A binder for this site on bacterial dTDP-4-dehydrorhamnose 3,5-epimerase has to cover exposed nonpolar side chains, set on strands and loops, while accommodating the acidic and basic groups around them. Burying hydrocarbon pays, but taking water from a charge costs energy unless a partner replaces it. Every structure and outcome here is computed, and no binding was measured.

Target sequence: MKITKTTIEGCLRVENTILEDDRGFFVETYRQSELSAALGRPYRFAQGNHSRSQPGVLRGFHTEPWDKLFYVASGTALCVVADTRPESPTFGRHERFLLGDEGTRDRVFIAEGLSNGFYTFSEVHYINDVSGEFTPEGRGGVIWNDPTLAIDWPVADPLLSEKDAGLPTLAQLHPDHSLVTAL

Starting binder, 64 residues: QSSYFSFSSEEIDELFKKFLNSGDYYEYKKEYGSSSSSSSSSSSRNKLLFRFLKKFLKKFRKKR

This is the structural model for those sequences.
Amino acid sequence: MKITKTTIEGCLRVENTILEDDRGFFVETYRQSELSAALGRPYRFAQGNHSRSQPGVLRGFHTEPWDKLFYVASGTALCVVADTRPESPTFGRHERFLLGDEGTRDRVFIAEGLSNGFYTFSEVHYINDVSGEFTPEGRGGVIWNDPTLAIDWPVADPLLSEKDAGLPTLAQLHPDHSLVTAL
Amino acid sequence: QSSYFSFSSEEIDELFKKFLNSGDYYEYKKEYGSSSSSSSSSSSRNKLLFRFLKKFLKKFRKKR
């Protein structure tokens, strides 16, 4: 596996080696020793999450006080990571990953406080292994169509939960940040 | 089953950017917009979008 930095501080691309034959494929999606070496610290999962989403769903943007290591196990999704940490030198940046059957078998690591979401082109099985057990404290989010992030989503009318449809903009969360006041 | 290689990370990120500006994406929007219903279901719209995305990506896959 090959682990590379992205344009966002604390966001890493984990490029997996795929072994294929006529029956299908095998891929290692995680090796603790390699991820720990790339982070420069020991890393352990505390909780694993699996979701299934129908086509045309958008989940996010979700911000949590734990690290995330996410993977599209089946289907195809546009996954987006956004730096919504107001003190970050990379605040307002986003990275896009087309993951799954019609994209790559990469995995993505994001440090706590980064925001992520995804749009499903198909039914999607999404794996998210996280460094903390769920707590309600310190969780937040940013509206999917935030004008500061200016994400080029492929649709204007994704299926959203009520909670995700009600998330704030970056301008509402950080009204004094120079990137939101300059707009 | 598939006779194609997977894309590299650099390839797929650039290809998706190109898709959103491509003739295939334009044809998707034209076909979606030519339906007489302004309330096309999210499922029907999404099947169409995914068909054109796959069509676009197939042009760049290497056969083995």

Each round tries one or more swaps on the incumbent, the best design so far. Swaps are always in the binder, and the target's residues are labelled as such.

Round 1 is F16A. In helix 1, F16 lies against target L78, L98 and F121. Here is what the swap does in the model: it sharply lowers affinity. No reliable binding mode emerges, probably because a methyl group cannot cover the nonpolar patch that the ring did.

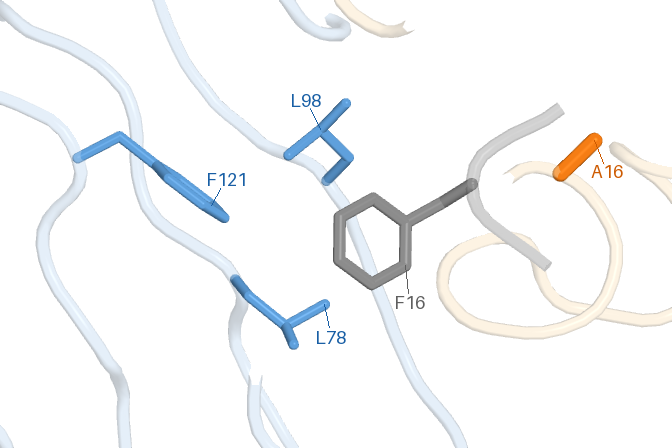
F16A beside target L78, L98 and F121, with the old side chain gray, the new one orange and target residues blue. Dashes in these pictures mark polar contacts in a single prediction; the text counts only contacts that most of the models share.

Round 2 tries I12V, one helical turn away, where isoleucine touches target L98, G103 and T104. Per the model, the swap probably leaves affinity about the same, so the incumbent stays. Valine loses G103 but keeps the other two, suggesting that the extra carbon contributes little.

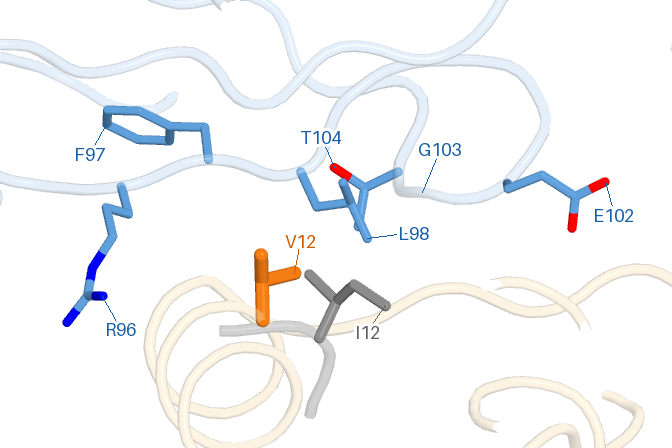
I12V with target L98, G103 and T104.

Round 3 is S8T+L20D+R61K. Loop residue S8 grazes target T104, L20 in helix 1 rests on target D152 and P154, and loop residue R61 pairs with both the carboxylate and the backbone of target E102. Benchmarked against the incumbent, the variant ranks far lower for predicted binding. Its placement is uncertain. An aspartate beside target D152 could be repelled, and lysine offers fewer hydrogen-bonding options than arginine, but the effects cannot be separated.

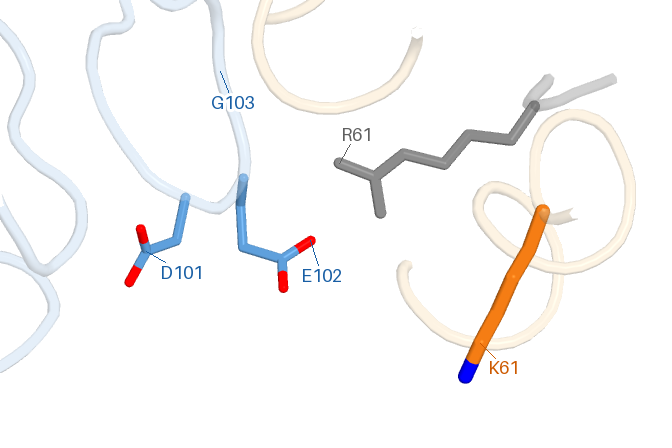
R61K, laid onto the earlier pose, near target D101, E102 and G103.

Round 4 combines F16V+K54L+R64A. F16 covers the nonpolar patch, K54 in helix 3 leans on target E102, and the terminal R64 brushes target E20. With these swaps, the design is expected to rank far below the incumbent as a binder. The model cannot dock it convincingly. Given round 1, losing the ring may be explanation enough, though two positive charges also disappear.

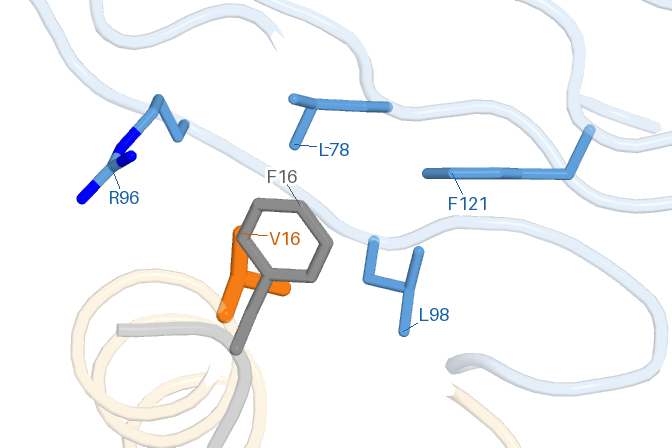
F16V facing target L78, R96, L98 and F121.

Round 5 is R45Y. From helix 3, R45 contacts target V155 and forms a salt bridge with target D157. If the binder takes on this swap, its predicted engagement is severely impaired. No dependable complex results, plausibly because a rigid, neutral ring cannot replace a flexible cation beside an aspartate.

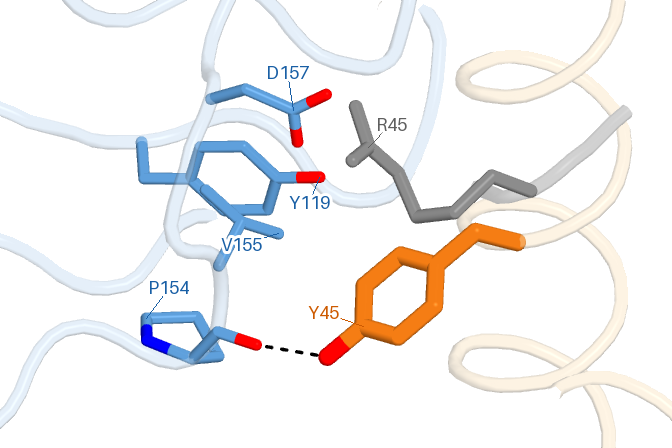
R45Y near target P154, V155 and D157.

Round 6 brings I12V+K17Q+F50M. I12 touches target L98, G103 and T104, and its helix-mate K17 sits against the like-charged target R96. In helix 3, F50 spans target T76, E102, F121 and S122. Together the swaps lower predicted affinity. Q17 gains a hydrogen bond to R96, while V12 loses G103 and M50 loses S122. Since I12V alone was neutral, suspicion falls on the other two, with the loss of a broad aromatic face a plausible cause.

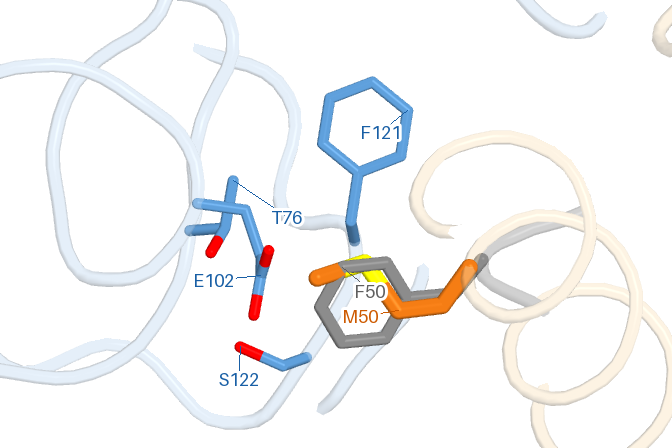
F50M among target T76, E102, F121 and S122.

Round 7 tests F50E alone, replacing the ring that lies between target T76, E102, F121 and S122. The model says this probably cuts affinity steeply. It finds no trustworthy pose. Glutamate would both give up the ring's packing and bring negative charge close to E102.

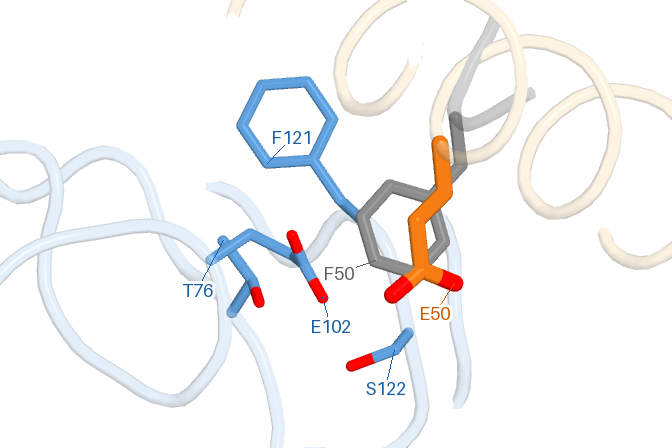
F50E with target T76, E102, F121 and S122.

Round 8 is S9G. At the start of helix 1, S9 contacts target R13 and E15 and hydrogen-bonds to target E15 and D106. Against the incumbent, the variant ranks higher for predicted binding, and it takes over. Glycine only skims the surface and I12 leaves target G103, but binder D13 now touches target F97 and hydrogen-bonds to the backbone of target L98. Removing the side chain may let the helix settle differently, which would show how two hydrogen bonds can be worth trading away.

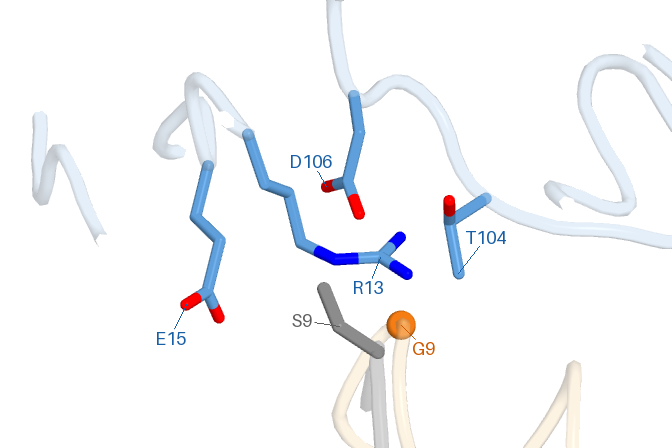
S9G beside target R13, E15, T104 and D106.

Round 9 is S2K+K29M+N46A. Loop residue S2 grazes target E20, and K29 in helix 2 has no lasting contact. N46 in helix 3 touches target P55, G56 and F121, hydrogen-bonding to target Y119 and the F121 backbone. The variant is predicted to rank above the incumbent, and all three swaps carry forward. A46 keeps only P55, while binder S42 gains hydrogen bonds to the backbones of target G56 and L159. K2 and M29 make no persistent contacts. A smaller residue at 46 may let the helix approach more closely, though no variant isolates that effect.

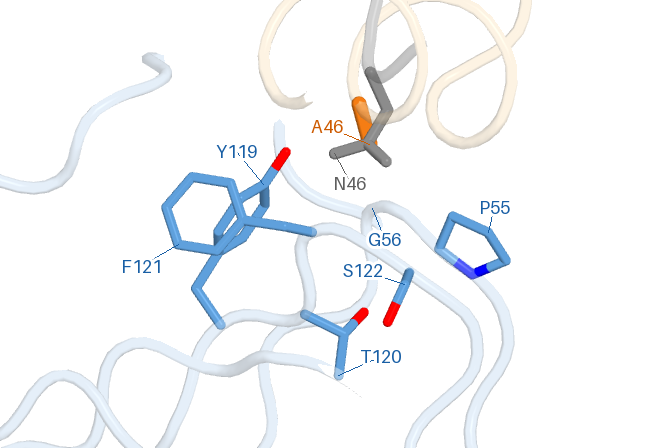
N46A near target P55, G56, Y119 and F121.

Round 10 applies G9S+A46I. G9 skims target R13, T104 and D106, and A46 rests on target P55. If the binder takes on this pair, its modelled engagement is badly weakened. No credible binding mode remains. Serine reverses the gain of round 8, and branched isoleucine may crowd the space at 46.

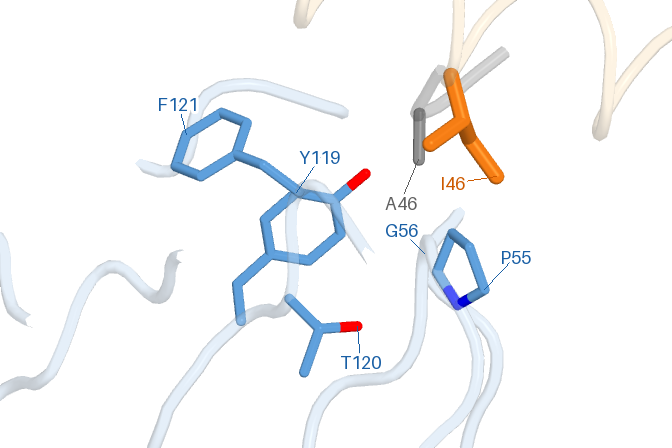
A46I near target P55, G56, Y119 and F121.

Round 11 is S3K+I12V. S3, in the N-terminal loop, has no stable partner, and I12 now touches target L98 and T104. This pair raises predicted affinity and gives a new incumbent. K3 finds no steady partner either, and V12 keeps the same neighbours, so the contacts do not explain the gain. I12V was neutral on an earlier background, so the benefit could come from lysine or from the changed context.

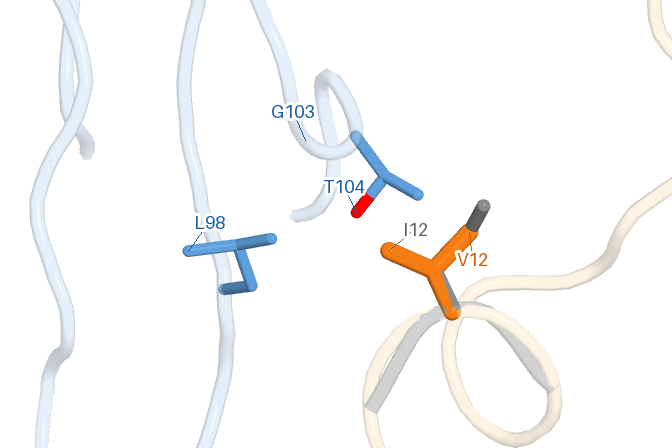
I12V against target L98, G103 and T104.

Round 12 is D13R. In helix 1, D13 forms a salt bridge with target R13, touches target F97 and hydrogen-bonds to the target L98 backbone. Per the model, reversing this charge probably lowers affinity greatly. The arginine pairs with target E95 instead, binder Y4 picks up target E20 and F25, and binder R61 stops packing against target E102. The new salt bridge apparently cannot replace an aspartate that met both a cation and a backbone donor.

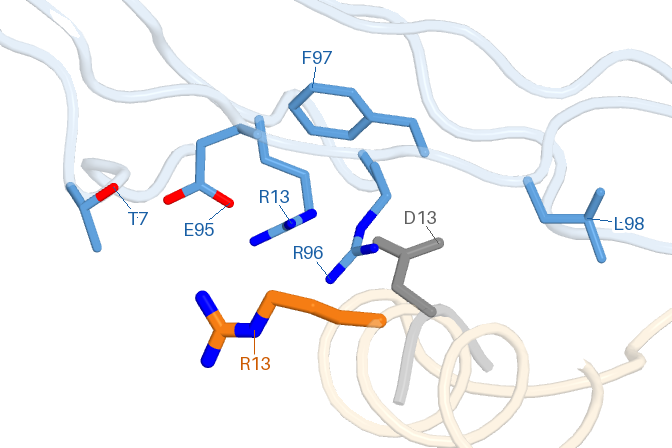
D13R among target R13, E95, F97 and L98.

Round 13 is Y4F+S6N+S40L, at three loop positions with no regular target contact. The variant ranks about level with the incumbent for predicted binding and is not adopted. F4 reaches target G103, while N6 and L40 stay unengaged. Binder S42 trades its bonds to target G56 and L159 for one to the target D157 backbone, and binder D13 and Y25 add some packing. These gains and losses may simply cancel.

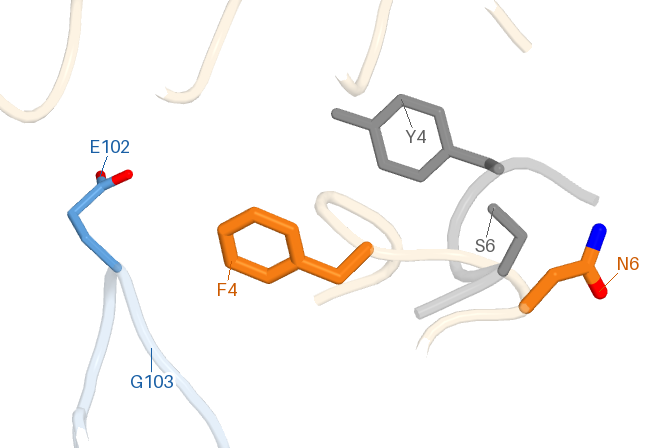
Y4F and S6N near target E102 and G103, with the old binder laid onto the new pose.

Round 14 is L49F+K54A, both in helix 3. L49 sits on target F121 and P154, and K54 on target E102. With this pair, the binder is expected to fall far below the incumbent. The model settles on no convincing arrangement. Phenylalanine may be too bulky here, or the lysine beside E102 may be missed.

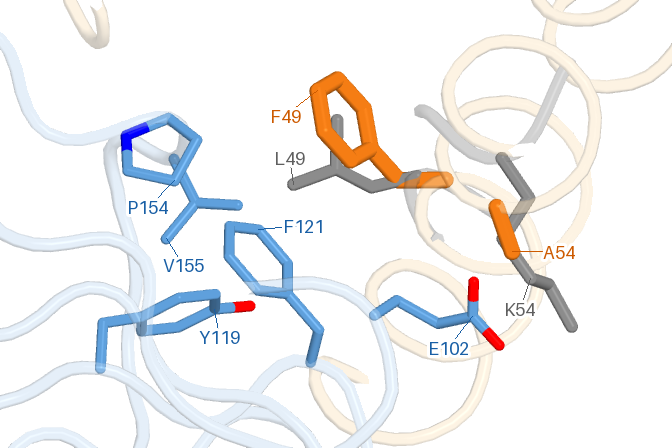
L49F and K54A with target E102, F121 and P154.

Round 15 is E10W+K17A+L49E. In helix 1, E10 brushes target T4 and R13 and K17 lies against target R96, while L49 covers target F121 and P154. With all three swaps, predicted engagement is heavily impaired. W10 only grazes R13, and A17 hardly reaches R96. E49 keeps leucine's neighbours, but binder Y25 and S42 lose their hydrogen bonds to the backbones of target P154 and G56, respectively. A carboxylate on a nonpolar surface is a likely liability, though it is not tested alone.

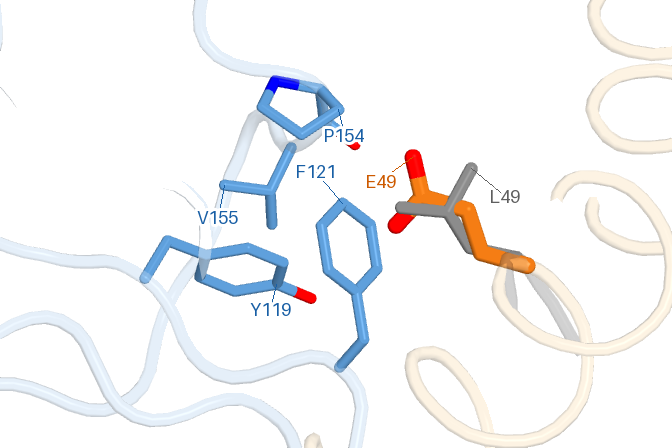
L49E near target Y119, F121, P154 and V155.

Round 16 is Y25F+A46Y+F50M. Y25 in helix 2 hydrogen-bonds to the target P154 backbone, A46 touches target P55, and F50 spans target T76, E102, F121 and S122. In the model, this set lowers affinity drastically. No pose is well supported. The missing hydroxyl at 25, the added bulk at 46 and the lost ring at 50 could each contribute.

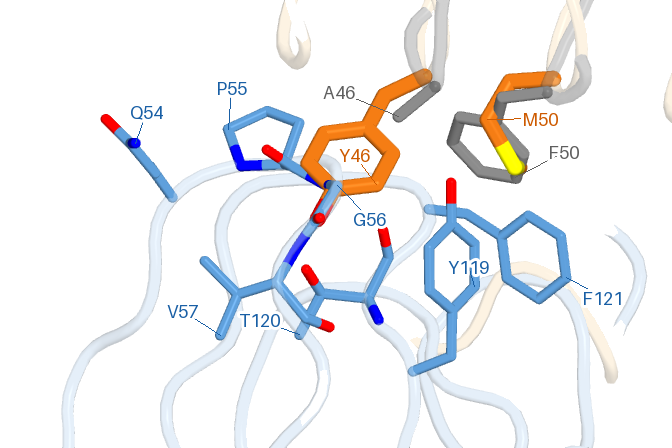
A46Y and F50M, laid onto the earlier pose, near target P55, G56, Y119 and F121.

The best design overall is that of round 11, carrying S2K+S3K+S9G+I12V+K29M+N46A. Its predicted binding is far better than the start's, and its interface is modelled with confidence.

Final binder: QKKYFSFSGEEVDELFKKFLNSGDYYEYMKEYGSSSSSSSSSSSRAKLLFRFLKKFLKKFRKKR

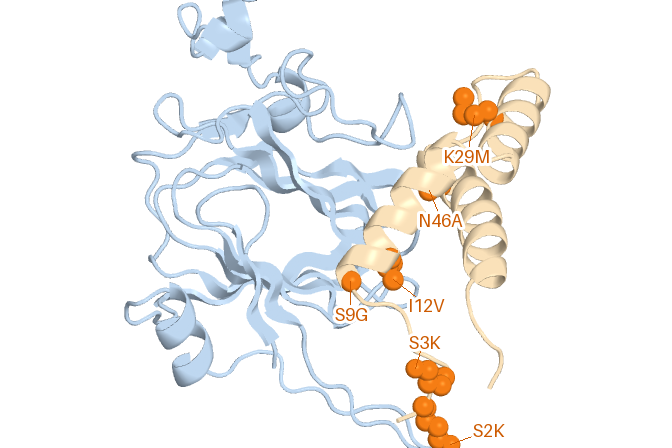
The final complex, with the target pale blue, the binder pale orange and side chains that differ from the start as orange spheres.

The predictions favor a nonpolar core around target F121, carried by binder F16 and F50 and joined by L49 and L53, with valine or isoleucine at 12 against target L98. Around that core they favor matched charges: binder D13 with target R13, and binder R45 with target D157. The best design also keeps R61 and K54 by target E102, and L20 and Y25 on target P154, although these were changed only in combinations. Small residues are preferred at 9 and, less certainly, at 46.

The swaps to avoid, on these predictions, are shrinking F16, putting an acid at 50, reversing the charge at 13 and replacing R45 with a neutral ring. Acids at 20 or 49 and bulky side chains at 46 or 49 are also suspect, on evidence from combined swaps alone.